Interviewer: The target is a jacalin-type lectin domain-containing protein from Phytophthora, possibly just one domain of it.

Target sequence: MKFLLQALAMAALVATGAAELPDGVVLSQTYGGPHGNKYSDVDIVKPGQVVKSITIRTGQRVNGVGIQIEGQEPLYHGGRGGDSNTLTLGKDEHVTSMEAHWDEQHSHTRIFFINFTTNAYNSIAGGTPMTDPALIGKTTAGKGYQLGGFDGYAGKELDSVAALWTRINADDGSSAADDQ

Starting binder: QEELKGTKPLSEEDQKVAKLLLKKHPGNPFLKAFFREKDGKYYVPKDANEAFKELREEAKKLQ

Predicted starting complex, target first:
Amino acid sequence: MKFLLQALAMAALVATGAAELPDGVVLSQTYGGPHGNKYSDVDIVKPGQVVKSITIRTGQRVNGVGIQIEGQEPLYHGGRGGDSNTLTLGKDEHVTSMEAHWDEQHSHTRIFFINFTTNAYNSIAGGTPMTDPALIGKTTAGKGYQLGGFDGYAGKELDSVAALWTRINADDGSSAADDQ
Amino acid sequence: QEELKGTKPLSEEDQKVAKLLLKKHPGNPFLKAFFREKDGKYYVPKDANEAFKELREEAKKLQ
Repeated sequence: MKFLLQALAMAALVATGAAELPDGVVLSQTYGGPHGNKYSDVDIVKPGQVVKSITIRTGQRVNGVGIQIEGQEPLYHGGRGGDSNTLTLGKDEHVTSMEAHWDEQHSHTRIFFINFTTNAYNSIAGGTPMTDPALIGKTTAGKGYQLGGFDGYAGKELDSVAALWTRINADDGSSAADDQ
Repeated sequence: QEELKGTKPLSEEDQKVAKLLLKKHPGNPFLKAFFREKDGKYYVPKDANEAFKELREEAKKLQ
């Protein structure tokens, strides 16, 4: 499956991947650097998935991100360092915003801070925030979409991250007639 | 100098890849972290081979 994943991830990396993604899946711009190994949840996510929780592992920087989808093995990308923190989502609660800050240290660009916010105004965040606007990115779900997974590069720490936004309803029947 | 530490220069063919992608997606922070420019030439991190493979394939689709 690596060829399909690579094509979808590339399109997302340069902000053109929405045209080649499955229906009901949108990939945000990628924040951070290109080091580490490729990871992607694109073959796992589906419209209508029920997301149970979001996990981050952080210390001075972000070590990794994880997501638990009902009925599936928990997903995690990154290393085992830092402290683990989990935001459990309630009924009809969805993550609708991801804010990521990056910086270069010792010729390595990676994620230093991450913050997820839900439609119920709950949040989970960790790492060391940047103050330079050029090092801060924020992506938000479109109407009817939720965070369903991640795409990016990681190793012992999270080198880069993009949000996979998935349609909350499994079958919209009419596609995008009312959602446009 | 030190900004290029841990990088390697791109071949002439891959310089075209960098220019095409950066032109298509101006201001993309991931591409800026990936393609480093000095004296009109682009360099990439030596440890980003998977990312560059993917970027090269996407650039082919744009030509």

Designer: All structures and effects on binding here come from a prediction model, not from laboratory measurements.

Interviewer: The first mutant is E3N+K5E+F52L. What do the original residues touch?

Designer: That is unknown, because the model cannot place the starting binder reliably. Changing these two loop residues and one in the third helix leaves predicted affinity about level. The mutant's placement is just as uncertain, so the start remains the running best.

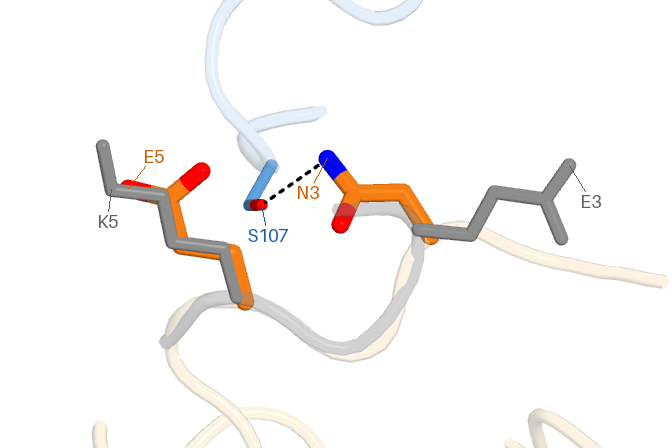
Binder mutations E3N and K5E with target S107, with old side chains gray, new ones orange and target residues blue. Throughout, dashed lines are the polar contacts of just the one model drawn; the discussion ignores those that don't recur across predictions.

Interviewer: What about E50I+E54R, replacing two third-helix glutamates with no known partners?

Designer: It scores below the start. Two negative charges give way to a branched hydrocarbon and a positive charge, but no dependable interface emerges to explain the loss.

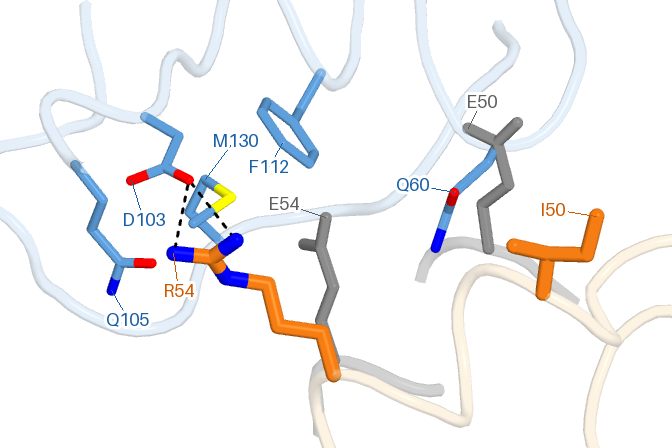
E50I and E54R with target Q60, D103, Q105, F112 and M130.

Interviewer: K5T+D47M+E54Y removes charges from two loops and the third helix, again without established contacts.

Designer: Predicted affinity falls. Methionine and tyrosine offer greasy surface, yet the binder still finds no definite site.

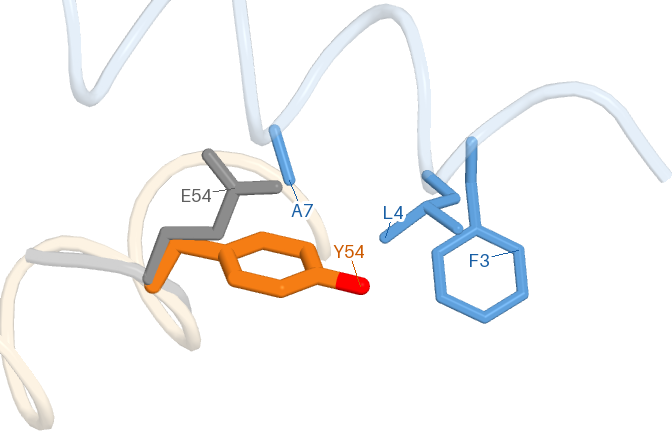
E54Y with target F3, L4 and A7.

Interviewer: And K5E+E57K, opposite charge reversals at two unplaced lysine and glutamate positions?

Designer: The prediction hardly moves, and the start stays. Net charge is preserved, and the binding position is still unresolved.

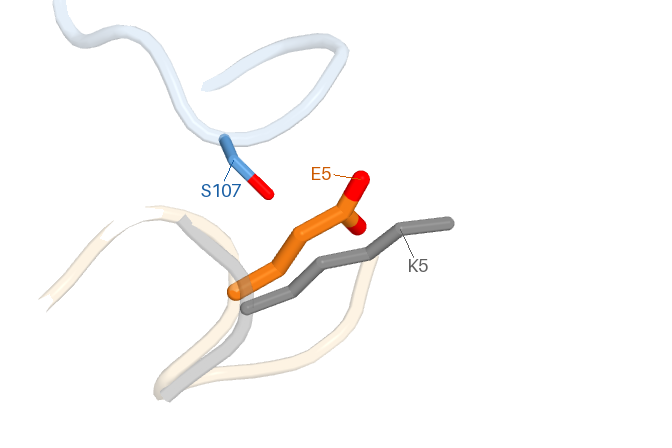
K5E with target S107.

Interviewer: E2T+F30L+E58V touches the opening loop and the second and third helices, where partners are also unknown.

Designer: It comes out behind in the prediction. Leucine keeps position 30 hydrophobic without the aromatic ring, but with no trustworthy complex I cannot blame any one mutation.

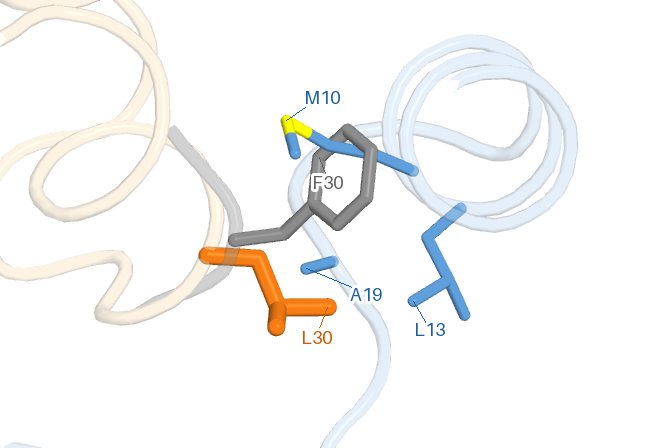
F30L with target M10, L13 and A19.

Interviewer: How does P29M+E54I+L55Y fare, at three helical positions with no assigned contacts?

Designer: It is expected to reduce affinity. Losing proline frees the backbone in the second helix, and tyrosine adds bulk to the third, but the placement is too doubtful to reveal a cause.

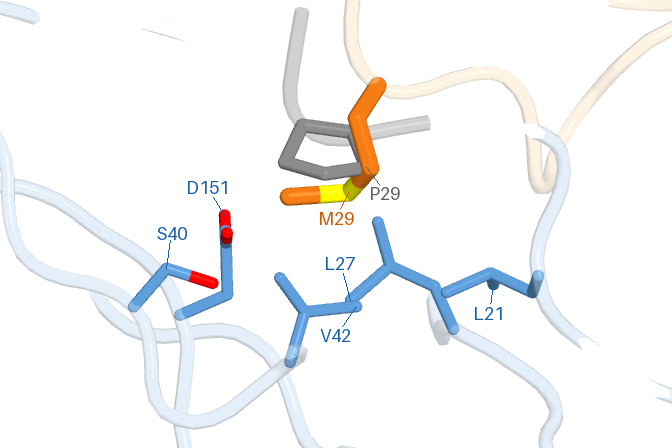
P29M with target L21, L27, S40, V42 and D151.

Interviewer: E2R+P45V+E58R turns two glutamates positive and replaces a strand proline, none with a known partner.

Designer: That is a predicted loss. Arginines can form salt bridges, but no reliable pairing appears.

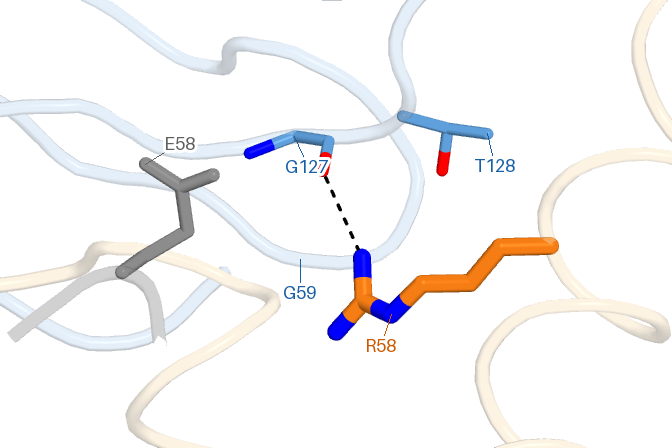
E58R with target G59, G127 and T128.

Interviewer: What of H25A+E54L, at a loop histidine and that unplaced third-helix glutamate?

Designer: This scores below the start, again without a settled complex. Every substitution at binder position 54 has been part of a predicted loss, though always alongside other mutations.

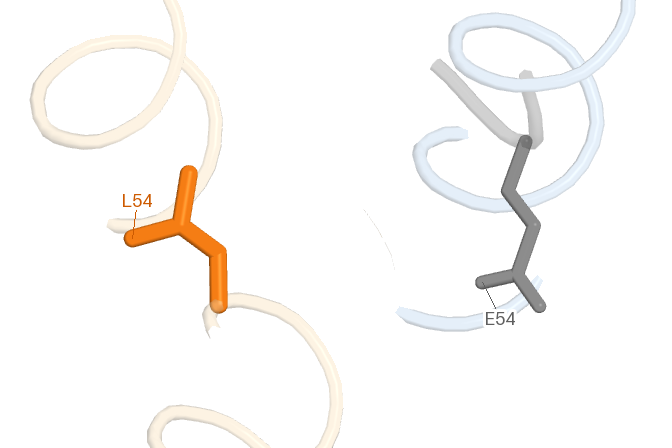
E54L, with no target residue close enough to draw.

Interviewer: E2D+R36E+L55Q alters a loop, a strand and a helix, with the old contacts still undefined.

Designer: Predicted affinity drops. The strand's charge reverses and a hydrophobic helix residue turns polar, but there are no credible contacts to interpret.

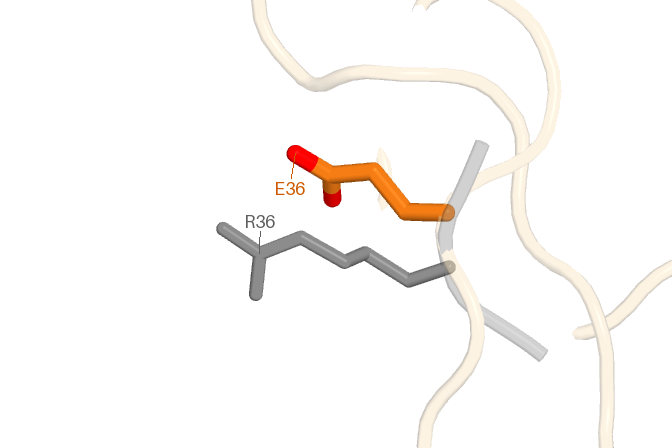
R36E, with no target residue close enough to draw.

Interviewer: Next is E3N+F34M. Do the loop glutamate and second-helix phenylalanine have known partners?

Designer: Neither does. The mutant brings a large predicted gain and becomes the running best, so both mutations carry forward. The binder now has a defined position: its M34 rests against target P34, and its N3 grazes target S107. Flexible methionine may fit against the proline ring more easily than rigid phenylalanine. E3N appeared earlier in a neutral mutant, which hints at F34M, but neither is tested alone.

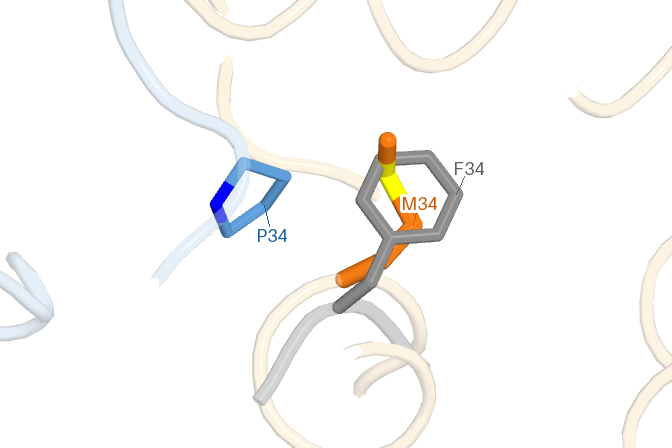
F34M with target P34.

Interviewer: On that background, what happens with E2W+K5F?

Designer: Beforehand, binder E2 makes a backbone hydrogen bond to target S107, and binder K5 just brushes that serine. The mutant comes out behind the running best in the prediction. The new F5 lies against the serine, but W2 has no consistent contact. Perhaps aromatic packing on a small polar residue cannot repay the lost hydrogen bond.

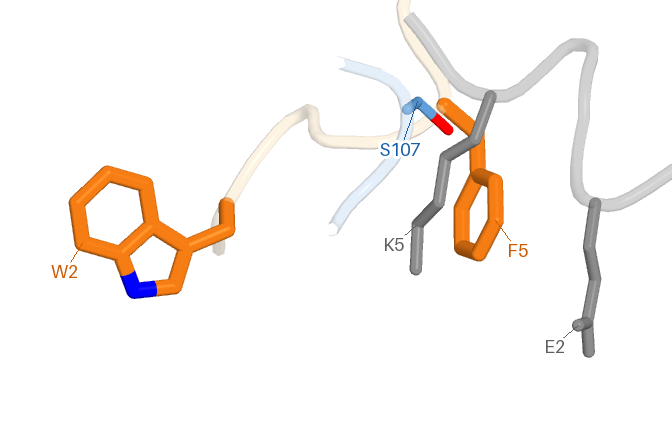
E2W and K5F with target S107.

Interviewer: And K24N+F52L+E57K, with one mutation in the first helix and two in the third?

Designer: None of the old residues touches the target consistently. Predicted affinity rises, and all three mutations join the running best. Of the new residues, only K57 reaches the target, skimming G17. Elsewhere, binder F30 gains packing against target S160, while binder E54 loses its packing and salt bridge with target K38 and its hydrogen bond to target Y153. The binder may settle slightly differently, but these contacts neither clearly explain the gain nor single out a mutation.

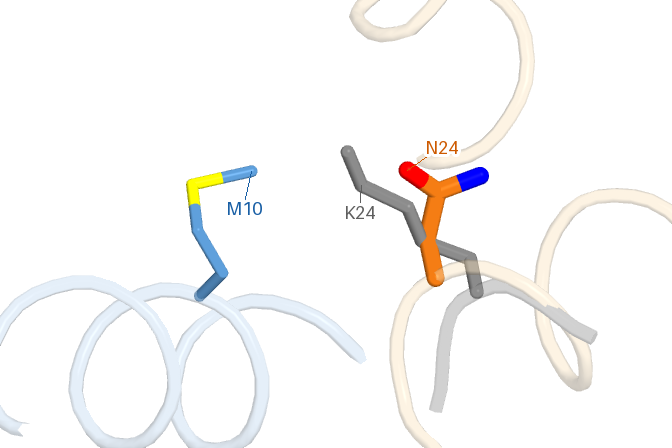
K24N with target M10.

Interviewer: S11N+L20I+N49G changes a loop and the first and third helices. Are those contact positions?

Designer: None has a stable target contact. The mutant scores about even, so the running best stands. The replacements also stay clear of the target. Binder F30 picks up target V14, while binder D47 loses its backbone hydrogen bond with target G36, changes that might offset each other.

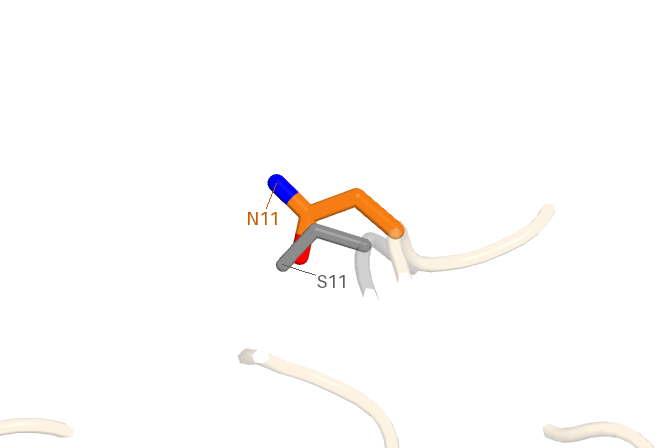
S11N, with no target residue close enough to draw.

Interviewer: What does A48E+E58A replace?

Designer: Binder A48, in a loop, sits against target P34, and binder E58, in the third helix, lies along target L13 and V14. The predicted loss is large, and the model can no longer place the binder reliably. Glutamate may be too big and charged for the space beside the proline. Alanine, meanwhile, lacks the carbon chain that lets a glutamate cover hydrophobic residues. Either mutation, or both, could be responsible.

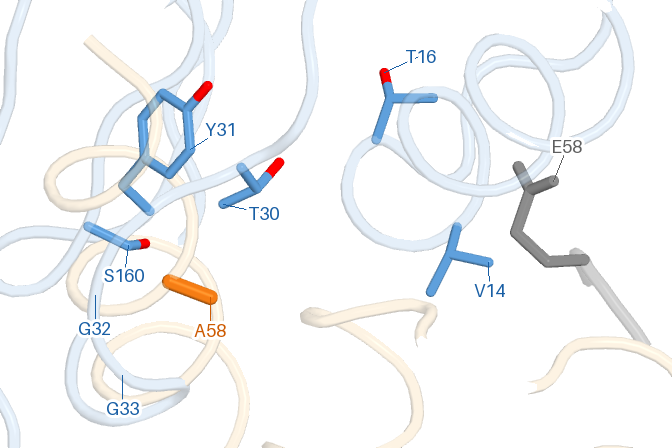
E58A with target V14, T16, T30, Y31, G32, G33 and S160.

Interviewer: How about K5E+L20I?

Designer: In the running best, binder K5 makes a backbone hydrogen bond to target S107, and binder L20 has no regular partner. Predicted affinity is essentially unchanged, and neither mutation is kept. The new E5 retains the bond and I20 stays off the interface. A backbone interaction plausibly tolerates a reversed side-chain charge.

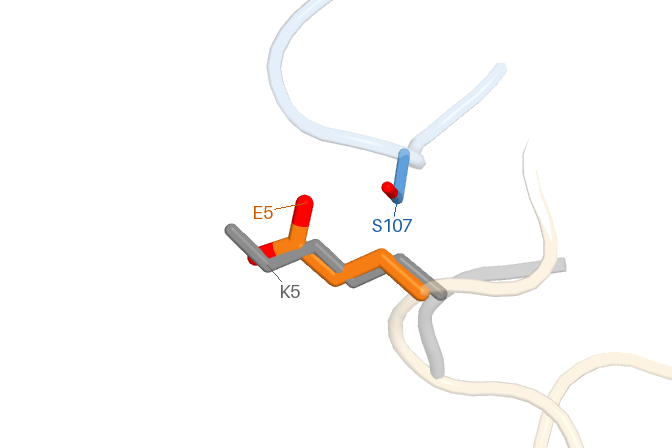
K5E with target S107.

Interviewer: L20I+N49G revisits two helical residues that make no lasting target contact.

Designer: It ties, roughly, in the prediction, leaving the running best in place. Neither new residue engages the target, but binder D47 again loses its backbone bond with target G36. Since L20I with K5E spares that bond, the flexible glycine at 49 is the likelier cause. The bond alone seems dispensable.

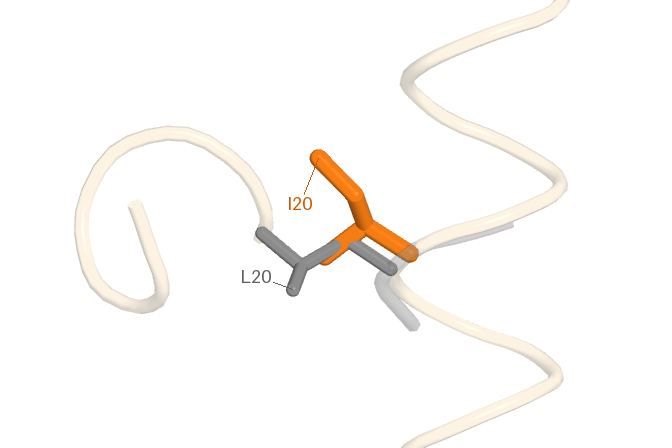
L20I, with no target residue close enough to draw.

Interviewer: What do the old residues do in the case of R36M+D47N?

Designer: Binder R36, on a strand, forms a salt bridge with target E104. Binder D47, in a loop, packs against and hydrogen bonds to target H35, besides its backbone bond with target G36. The mutant is expected to reduce affinity sharply, and its placement becomes uncertain. Methionine cannot make the salt bridge, and neutral asparagine may partner the histidine less well than aspartate. Their separate effects are unknown.

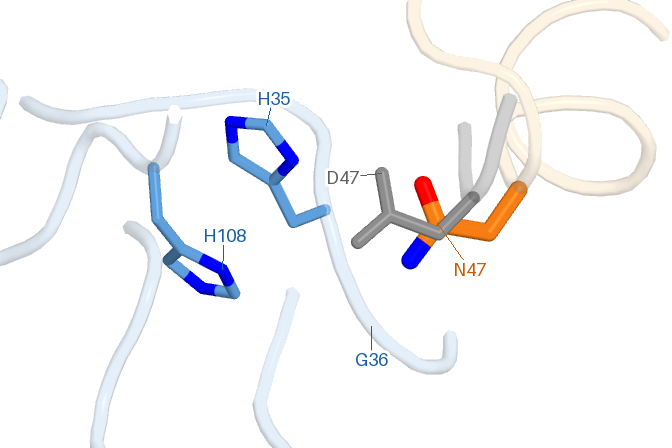
D47N with target H35, G36 and H108.

Interviewer: Which design is best overall?

Designer: The one carrying E3N+K24N+F34M+F52L+E57K. It scores far above the start, with a confidently predicted interface.

Its sequence: QENLKGTKPLSEEDQKVAKLLLKNHPGNPFLKAMFREKDGKYYVPKDANEALKELRKEAKKLQ

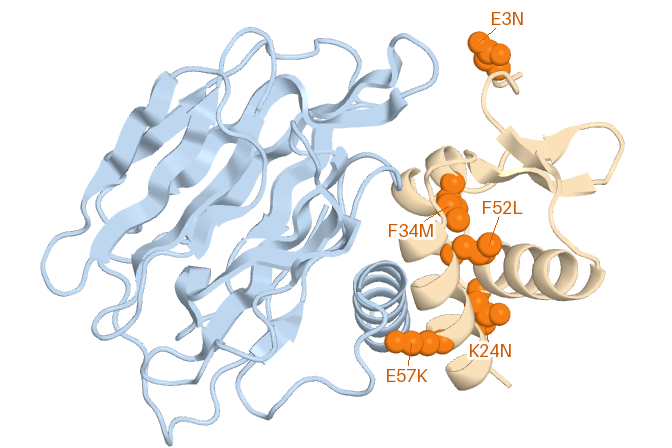
The final complex, with the target pale blue, the binder pale orange and side chains that differ from the start as orange spheres.

Interviewer: So what does this target want from a binder?

Designer: The predictions favor nonpolar packing around target P34, supplied by binder F30, M34, P45, A48 and A51. That suggests an aromatic ring at 30, which also reaches target Y153 and S160, flexible methionine at 34, and small side chains at 48 and 51. Binder P29 extends the packing to target Q29 and W102, and binder A33 to target T109.

Around that center, they favor a positive residue at binder 36 for target E104, aspartate at 47 for target H35, and a side chain at 58 long enough to cover target L13 and V14. Binder E50 and K61 add hydrogen bonds to the backbone of target K38 and A18, respectively. Binder positions 11, 20 and 49 appear tolerant, and 5 accepts either charge.

They disfavor aromatics at binder 2 and 5, neutralizing 36 and 47, and putting a charge at 48 while shortening 58. Each warning rests on a pair of mutations, so the individual requirements remain inferences.